User: What chemical problem does a binder face on this N-acetylmuramoyl-L-alanine amidase from Fibrobacter? The starting design is a 65-residue minibinder.

Target: MHMANYTNSPLVSYVALSPNKTTIRTHAIDTITIHCTAGQMSVESLGTHFANKAVMASSNYGIGKDGRIAMFVPESSRSWCSSNPENDHRAITIEVSSDDKSPYAVYSEAYDSLITLVADVCRRNGITQLRWKHDKSLVGKTDAEGKLLQNLTLHKWFANKACPGEFLEGHMSEIAEKVNALLQH

Starting binder: MKISKEELRRRIKAHVKVLREIYERYGYKGKIDEDAFETAVYASMEDYKNDPYMMKILEEILAEE

A model of the two together, with the target as the first chain:
């Protein structure tokens, strides 16, 4: 049984490796956590931000306001993204460029890239279906077959923060639906 | 829970492999400078620099090459 066969998304066009990470994961990747940046940013600006040790934060991937996809922490490593080590050890975390005020809207280019990226991540990590119940109590809970009842999580479930913001949170069902449609190919 | 030394070794080896793939795709033109790569591997494991158990496993993996 292969326990440590990590890959990274071929959709990435920019790399800026962050020191703000835990190099060795302690759980298999089975979760996606989508975050808003709370500022319409380029992937280069995000990369500079997460490369700064003083920031003490990172995500695996970032999506710039123009829809370009960056990698800051390889999938083999846990990011520092969701204020919860248990979540981040099992998650691929994605920071999506958004407005800096409620409802933290995301441009269509970044939204489309998010769908494509999440589908690619799921495919490569054996996540055959995104399941979204919008229920914090289901974090970590499994069905009779051992599959997660919910494999999307929100930053705000683990910290007193607005992240991922109303736009992304309110679109989570649509994101799951669109990703699942891609996975059925 | 606590993972075995063998599983931990596999995960560190996978990390090194992933880092090499990143360097090949995004970081180098032509051949990889193996000394620069080894330096990058150690830098990438800075979070464990004071963990002699982890560092010994990493040294063993790198010595296999």
């Amino acid at each position: 049984m292969h326990m440590a066969n990590y890959t990274n998304s071929p959709l990435v066009s920019y790399v800026a490796l962050s020191p703000n990470k835990t190099t060795i994961r302690t759980h298999a990747i089975d979760t996606i956590t989508i975050h808003c940046t709370a500022g319409q940013m380029s992937v280069e600006s995000l990369g500079t931000h997460f490369a700064n040790k003083a920031v003490m934060a990172s995500s695996n991937y970032g999506i710039g306001k123009d829809g370009r996809i960056a990698m800051f922490v390889p999938e083999s490593s846990r990011s520092w993204c969701s204020s919860n080590p248990e979540n981040d050890h099992r998650a691929i975390t994605i920071e999506v460029s958004s407005d800096d005020k409620s409802p933290y809207a995301v441009y269509s280019e970044a939204y489309d890239s998010l769908i494509t990226l999440v589908a690619d991540v799921c495919r490569r990590n054996g996540i055959t279906q995104l399941r979204w119940k919008h229920d914090k109590s289901l974090v970590g809970k499994t069905d009779a077959e051992g599959k997660l009842l919910q494999n999307l999580t929100l930053h705000k479930w683990f910290a007193n923060k607005a992240c991922p913001g109303e736009f992304l949170e309110g679109h989570m069902s649509e994101i799951a639906e669109k990703v699942n449609a891609l996975l059925q190919h | 829970m606590k993972i075995s030394k063998e599983e931990l070794r596999r995960r560190i080896k996978a990390h090194v492999k992933v880092l090499r793939e990143i360097y090949e795709r995004y970081g180098y033109k032509g051949k990889i400078d193996e000394d620069a790569f080894e330096t990058a591997v150690y830098a990438s494991m800075e979070d464990y620099k004071n963990d002699p158990y982890m560092m010994k496993i990493l040294e063993e993996i790198l010595a296999e090459e």

Expert: The site is mostly loops, mixing greasy side chains with exposed backbone groups. A binder must cover the former while replacing the hydrogen bonds to water that the latter give up. All structures and binding effects here are computed, not measured.

User: The first round mutates the binder with p.Asp33Glu, at a loop residue with no steady target contact. What happens?

Expert: It brings a large predicted loss against the starting design, with no reliable placement on the target. The charge is unchanged, and the contacts don't explain the result.

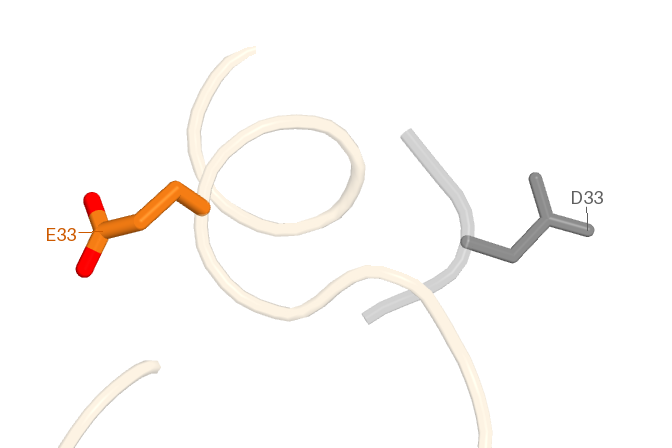
The p.Asp33Glu site, with no target residue nearby; close-ups show old side chains in gray, new ones in orange and target residues in blue. Dashes in these pictures mark polar contacts in a single prediction; the text goes by what most predictions agree on, which may be fewer bonds.

User: What about p.Leu8Ala? That helix 1 leucine only grazes the target's Ile24.

Expert: The variant is predicted to bind far more weakly, and its position becomes uncertain. The leucine's bulk may support the binder's own core or the edge of the interface.

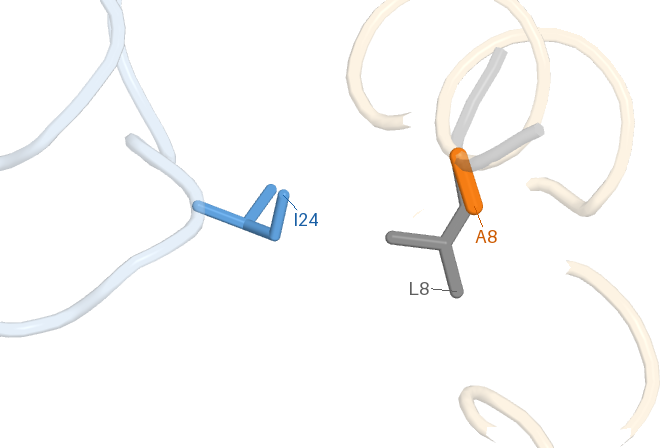
Binder mutation p.Leu8Ala beside the target's Ile24.

User: Next come p.Tyr23Phe in helix 1, p.Asp35Tyr in the loop and p.Ala40Val in helix 2. None of the old residues steadily touches the target.

Expert: Together they are predicted to diminish binding sharply. No dependable complex emerges, and there is no lost direct contact to blame.

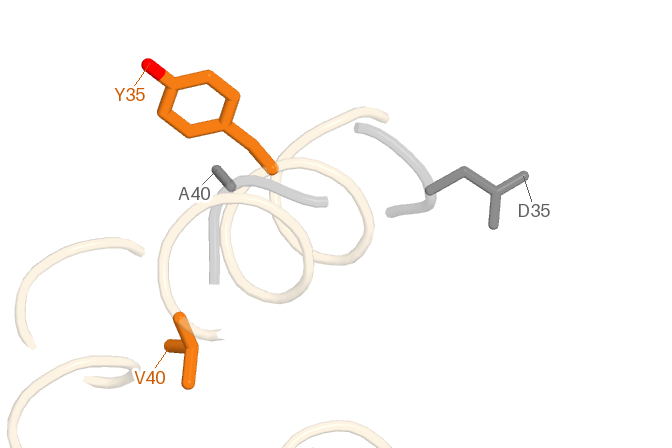
The sites of p.Asp35Tyr and p.Ala40Val, with no target residue close enough to draw.

User: And p.Ala14Thr, p.Val18Asn and p.Asp47Asn? In helix 1, Ala14 rests on the target's Ala4 and Tyr6, and Val18 on its Tyr6 and Pro74. Asp47, in helix 2, forms a salt bridge with the target's Lys21 and hydrogen-bonds to its Thr23.

Expert: This is expected to be a weaker binder, with no settled pose. Polar groups on a nonpolar patch could be costly, as could removing the salt bridge's negative charge.

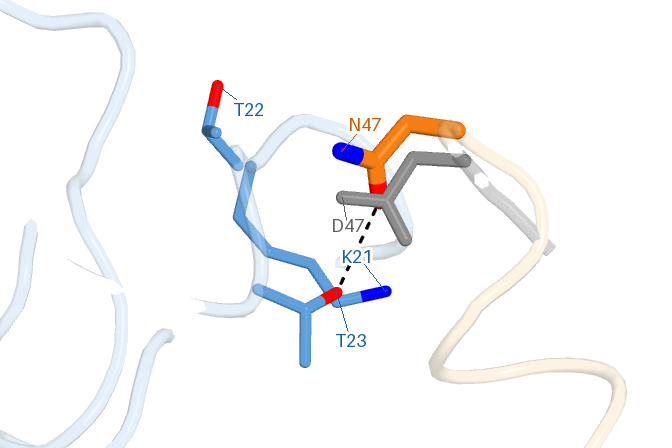
Binder mutation p.Asp47Asn with the target's Lys21, Thr22 and Thr23.

User: Suppose we combine p.Ala14Met, p.Ile22Val and p.Glu46Pro. Ala14 sits on the target's Ala4 and Tyr6, Ile22 lies against its Met71 and Pro74, and Glu46 brushes its Lys53.

Expert: The predicted loss is large, and the binder cannot be placed with confidence. Methionine may crowd its spot, valine has less reach, and proline could disrupt helix 2.

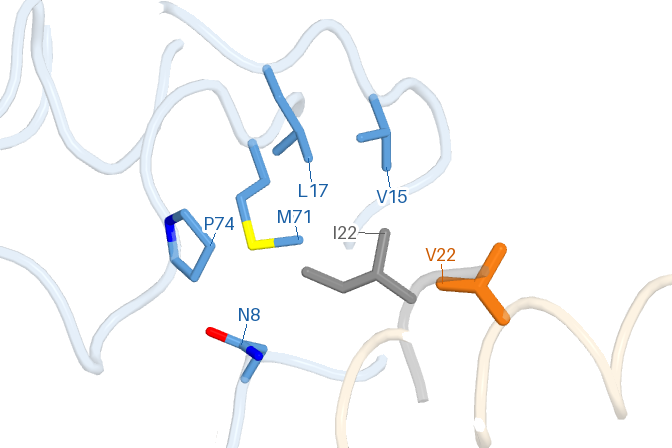
Binder mutation p.Ile22Val near the target's Val15, Met71 and Pro74.

User: How do p.Glu46Met, p.Asp47Gly and p.Tyr48Asn fare in helix 2? Glu46 is marginal, Asp47 holds the target's Lys21 and Thr23, and Tyr48 covers its Thr23 and Ile24, hydrogen-bonding to the latter's backbone.

Expert: They are predicted to diminish binding greatly, leaving no trustworthy pose. A carboxylate and an aromatic ring vanish together, plausibly loosening the hold on that target loop.

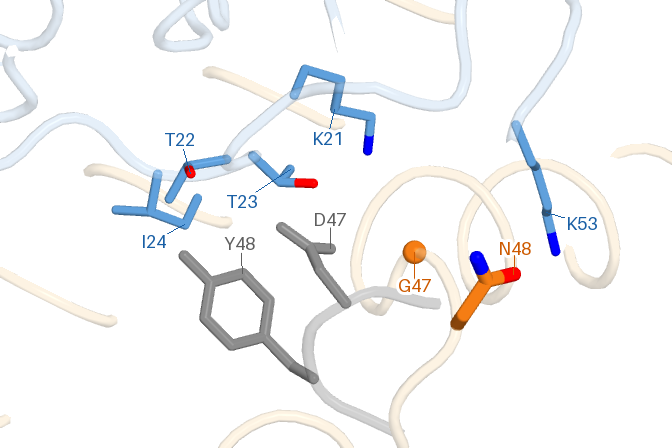
Binder mutations p.Tyr48Asn and p.Asp47Gly along the target's Lys21 to Ile24.

User: Now take p.Arg11Glu, p.Arg25Lys and p.Ser44Ile. Arg11 lies on the target's Ile24 and hydrogen-bonds to the backbone of the target's Arg25. The binder's own Arg25 bonds to the target's Pro10 backbone, and Ser44's backbone to its Lys21 and Thr23.

Expert: A much weaker binder is expected, and how it docks is unclear. Glutamate cannot donate a hydrogen bond to a backbone carbonyl as arginine can, though the other mutations may contribute.

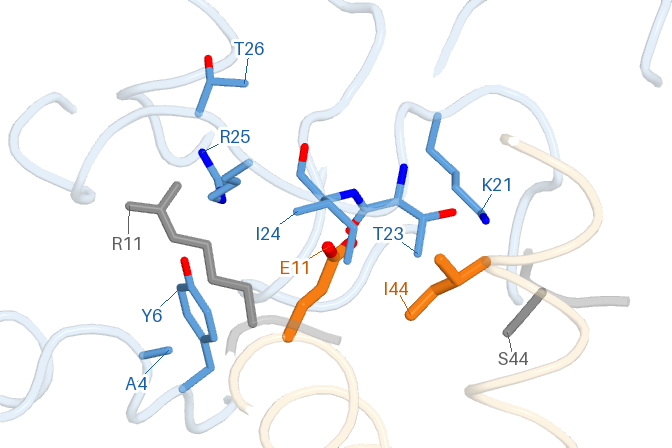
Binder mutations p.Arg11Glu and p.Ser44Ile near the target's Thr23, Ile24 and Arg25.

User: What of p.Arg11Trp, p.Ala14Thr and p.Arg25Gln? Both arginines bond to target backbone, and the alanine meets the target's Ala4 and Tyr6.

Expert: Again there is a large predicted loss, without a credible pose. Tryptophan offers surface but probably lacks arginine's flexible reach; its share of the loss is unknown.

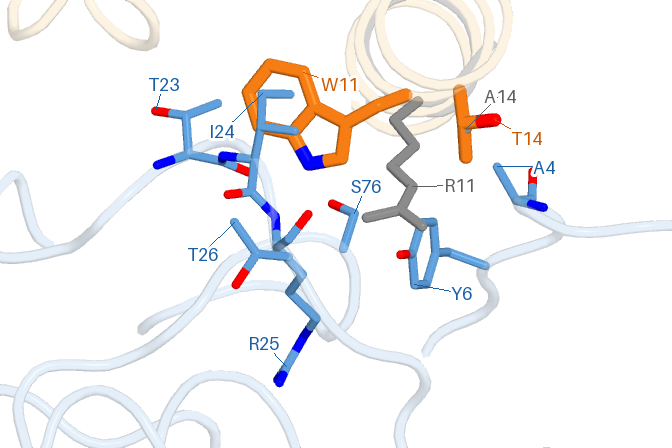
Binder mutations p.Arg11Trp and p.Ala14Thr near the target's Ala4, Tyr6 and Ile24.

User: Another round has p.Ile22Met, p.Arg25Gln and p.Asp47Asn. The old residues engage the target's Met71 and Pro74, its Pro10, and its Lys21 and Thr23, respectively.

Expert: This variant is predicted to bind much more weakly and finds no definite position. Neutralizing both charged residues may soften polar contacts, while methionine may fit less snugly than isoleucine.

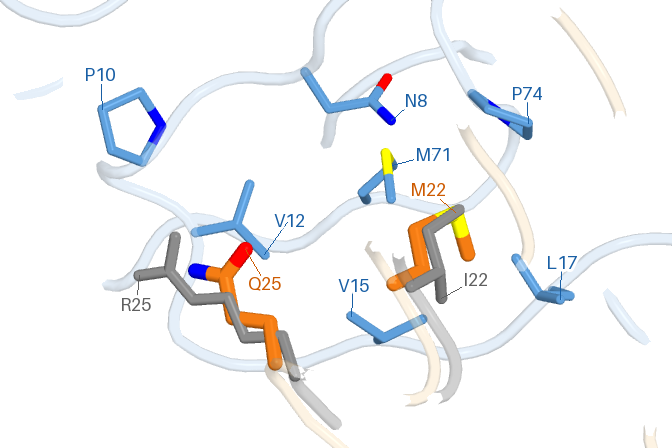
Binder mutations p.Ile22Met and p.Arg25Gln near the target's Pro10, Met71 and Pro74.

User: What does p.Tyr23Phe do alone, given that this tyrosine has no lasting target contact?

Expert: It gives a predicted loss. Phenylalanine stays off the target too, but the binder's Arg10 picks up the target's Met3, while Ala14 leaves its Ala4. The missing hydroxyl may shift how helix 1 sits.

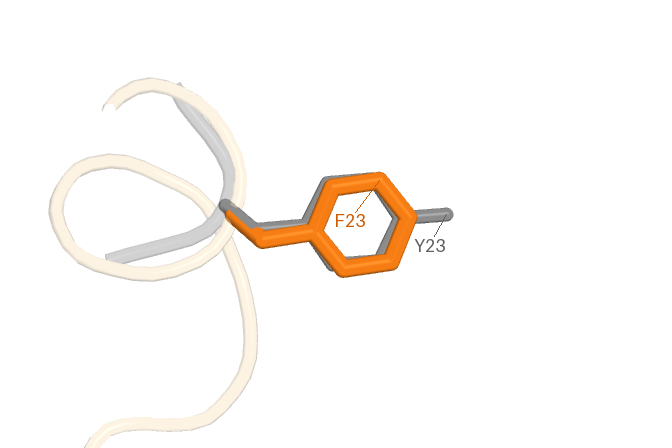
The site of p.Tyr23Phe, with no target residue within drawing range.

User: Consider p.Ile12Met, p.His15Pro and p.Tyr26Arg in helix 1. Ile12 touches the target's Ile24 and His15 its Thr23. Tyr26 covers its Val12 and Val15 and bonds to the Val12 backbone.

Expert: Binding is predicted to diminish steeply, with no convincing arrangement left. Proline could break the helix, and arginine is likely a poor partner for valines.

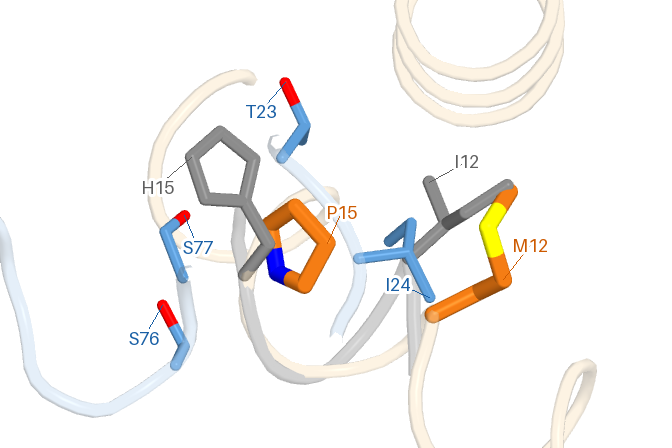
Binder mutations p.His15Pro and p.Ile12Met near the target's Thr23, Ile24 and Ser76.

User: Then there are p.Arg10Ala, p.Ala40Val and p.Ser44Thr. Arg10 skims the target's Ala4, Ala40 has no steady partner, and Ser44 makes backbone bonds to the target's Lys21 and Thr23.

Expert: The predicted gain is large, and this becomes the running best. Ala10 settles on the target's His2 and Met3, while Val40, Thr44 and Leu8 nestle against its Ile24. The binder's Ile3 also reaches the target's Thr26, and Glu6 its His2.

Enclosing Ile24 with small branched side chains plausibly outweighs what goes: the binder's Arg25 and Tyr26 lose their bonds to target backbone, and Met45 leaves the target's Thr23. No single mutation can take the credit, and p.Ala40Val was also in an earlier losing set.

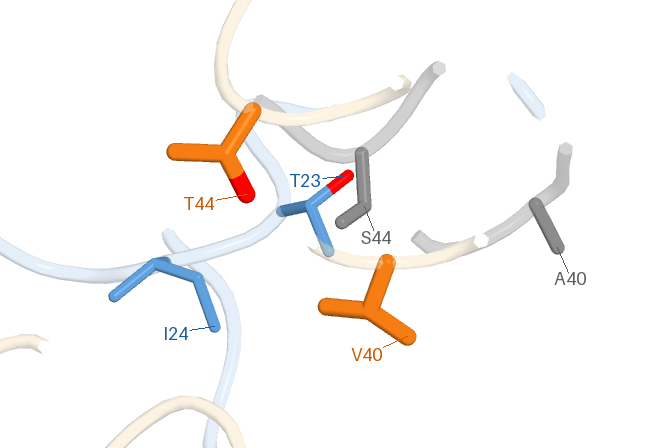
Binder mutations p.Ser44Thr and p.Ala40Val beside the target's Thr23 and Ile24.

User: On that background, what does p.Ile32Ala do? This loop isoleucine makes no steady target contact.

Expert: It is predicted to boost binding, and it joins the previous three mutations in the running best. Alanine doesn't engage the target either, and the binder's Tyr48 loses a hydrogen bond to the target's His89, so the contacts don't account for the gain.

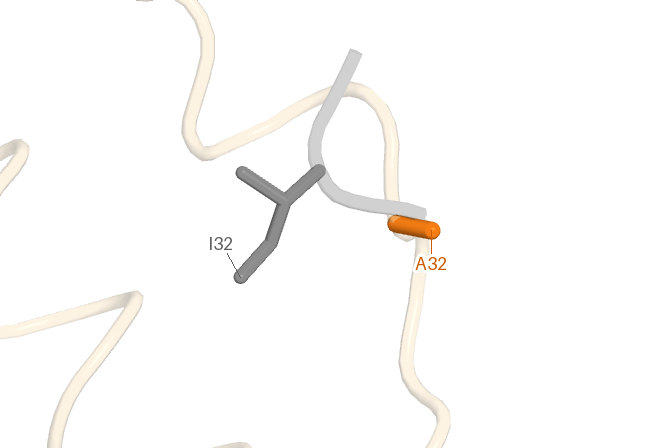
The site of p.Ile32Ala, with no target residue close by.

User: How about p.His15Phe? In the running best, His15 lies against the target's Thr23, Ile24 and Ser76 and hydrogen-bonds to Ser76.

Expert: The result is a large predicted loss. Phenylalanine touches the same residues but cannot make the hydrogen bond. The binder's Glu6 also leaves the target's His2, and Val18 its Pro74. This spot appears to need a polar ring, which fits the hydroxyls around it.

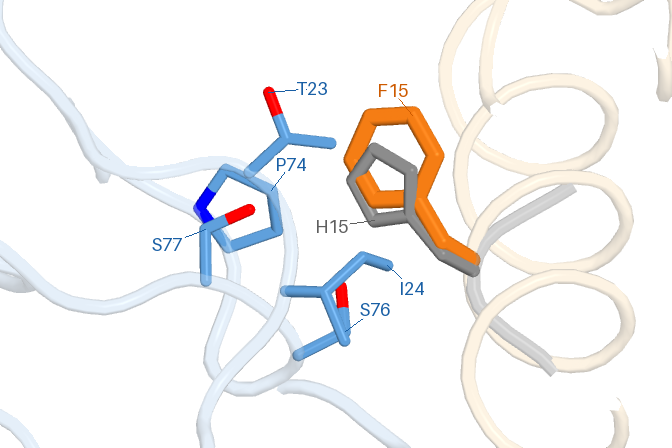
Binder mutation p.His15Phe among the target's Thr23, Ile24 and Ser76.

User: What follows from p.Glu6Gln, p.Ala10Gly and p.Tyr28Phe? Glu6 touches the target's His2, Ala10 its His2 and Met3, and the loop's Tyr28 its Val15 and Leu17.

Expert: This is expected to be a weaker binder than the running best. Gln6 loses steady contact, Gly10 only brushes the target's Ala4, and Phe28 keeps just its Val15. The binder's Arg11 gains the target's Ala4 but stops bonding to its Tyr6, while Val18 slips off its Pro74 and Tyr26 off its Val12. Packing seems to loosen along helix 1, perhaps partly because glycine destabilizes helices.

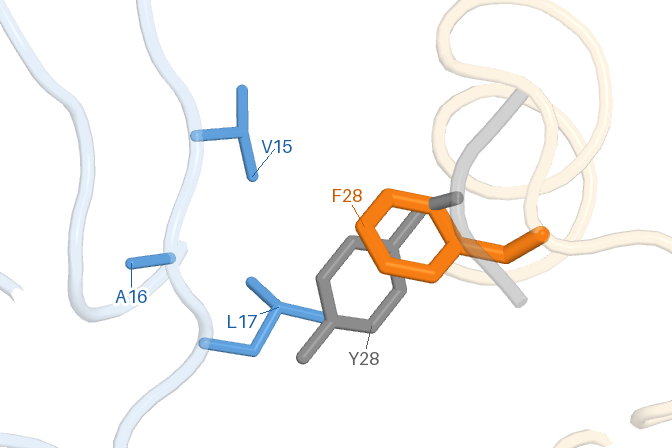
Binder mutation p.Tyr28Phe beside the target's Val15, Ala16 and Leu17.

User: And p.Glu6Asn, p.Arg11Glu and p.Ala14Trp? Glu6 meets the target's His2, and Ala14 its Ala4 and Tyr6. Arg11 lies on the target's Tyr6 and Ile24, bonding to that tyrosine and to the target's Arg25 backbone.

Expert: The design is predicted to bind far more weakly, and its pose is unresolved. Charge reversal probably undoes the arginine's bonds, and tryptophan may not fit where a methyl did.

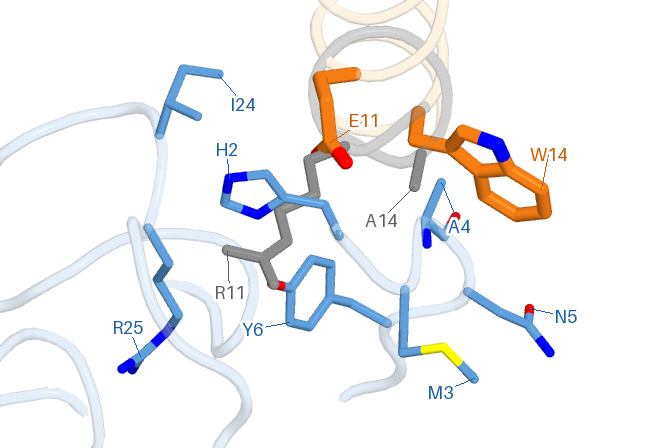
Binder mutations p.Arg11Glu and p.Ala14Trp near the target's Ala4, Tyr6, Ile24 and Arg25.

User: What about p.His15Leu, p.Val18Ser and p.Thr44His? His15 bonds to the target's Ser76, Val18 sits on its Tyr6 and Pro74, and Thr44 on its Ile24.

Expert: A far weaker binder is expected, with no firm placement. Leucine, like phenylalanine, cannot bond to the serine. Ser18 offers less nonpolar surface, and His44 may crowd the target's Ile24.

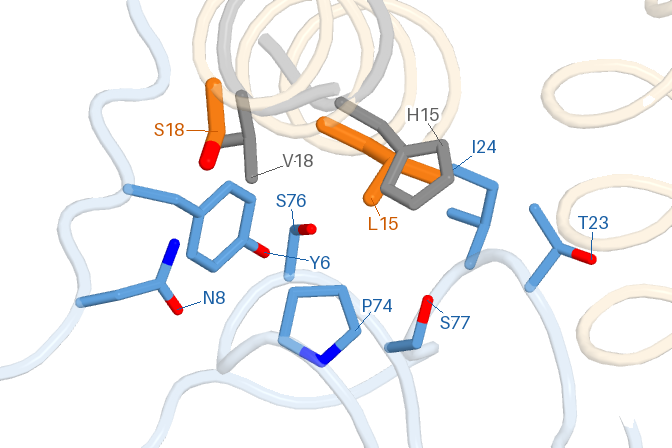
Binder mutations p.His15Leu and p.Val18Ser near the target's Tyr6, Pro74 and Ser76.

User: Take p.Ile3Leu, p.Glu7Phe and p.Arg11Tyr. Ile3 touches the target's Thr26, Glu7 grazes its His2 and Ala4, and Arg11 spans its Tyr6, Ile24 and Arg25.

Expert: They produce a large predicted loss, and no reliable complex is modelled. Tyrosine likely cannot reproduce arginine's hydrogen bonds, though the other mutations cloud the attribution.

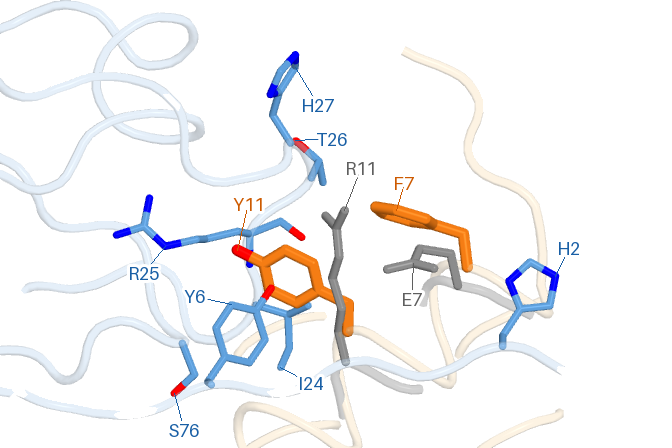
Binder mutations p.Arg11Tyr and p.Glu7Phe near the target's His2, Tyr6, Ile24 and Arg25.

User: Which design is best overall, and what does this target want?

Expert: The best carries p.Arg10Ala, p.Ile32Ala, p.Ala40Val and p.Ser44Thr. It is predicted to bind far more tightly than the start, with a confidently modelled interface.

Final binder: MKISKEELRARIKAHVKVLREIYERYGYKGKADEDAFETVVYATMEDYKNDPYMMKILEEILAEE

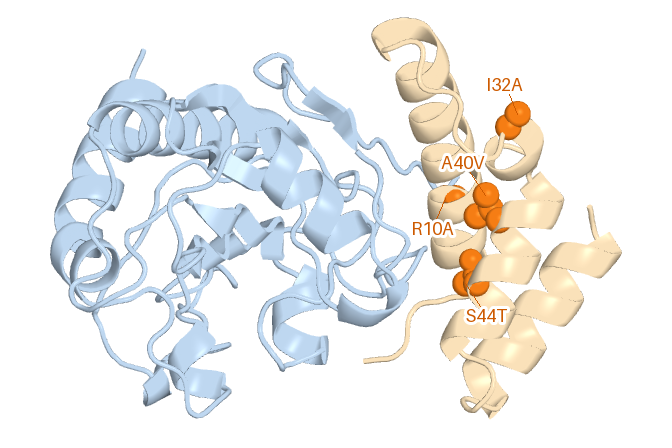
The final complex, with the target pale blue, the binder pale orange and side chains that differ from the start as orange spheres.

The predictions favor surrounding the target's Ile24 with the binder's Leu8, Arg11, Ile12, His15 and Thr44. Position 15 appears to need a ring that can hydrogen-bond to the target's Ser76. Position 11 seems to suit arginine, which reaches the target's Tyr6 and Arg25 backbone, although it was only ever replaced alongside other residues.

Along helix 1, they favor small alanines at 10 and 14 against the target's N-terminal stretch, and branched nonpolar Val18 and Ile22 over its Tyr6, Met71 and Pro74. The binder's Tyr26 and Tyr28 cover the target's Val12, Val15 and Leu17, and its Arg25 bonds to the target's Pro10 backbone in the final model. On helix 2, Asp47 and Tyr48 supply hydrogen bonds to the target's Thr23 and Ile24.

Away from steady contact, the predictions prefer Tyr23, Ala32 and Asp33 in the binder. They disfavor shrinking Leu8 or making position 15 nonpolar. On the weaker evidence of combined mutations, they also argue against replacing Arg11, neutralizing Asp47, enlarging Ala14, making position 18 polar, and putting proline or glycine in the helices.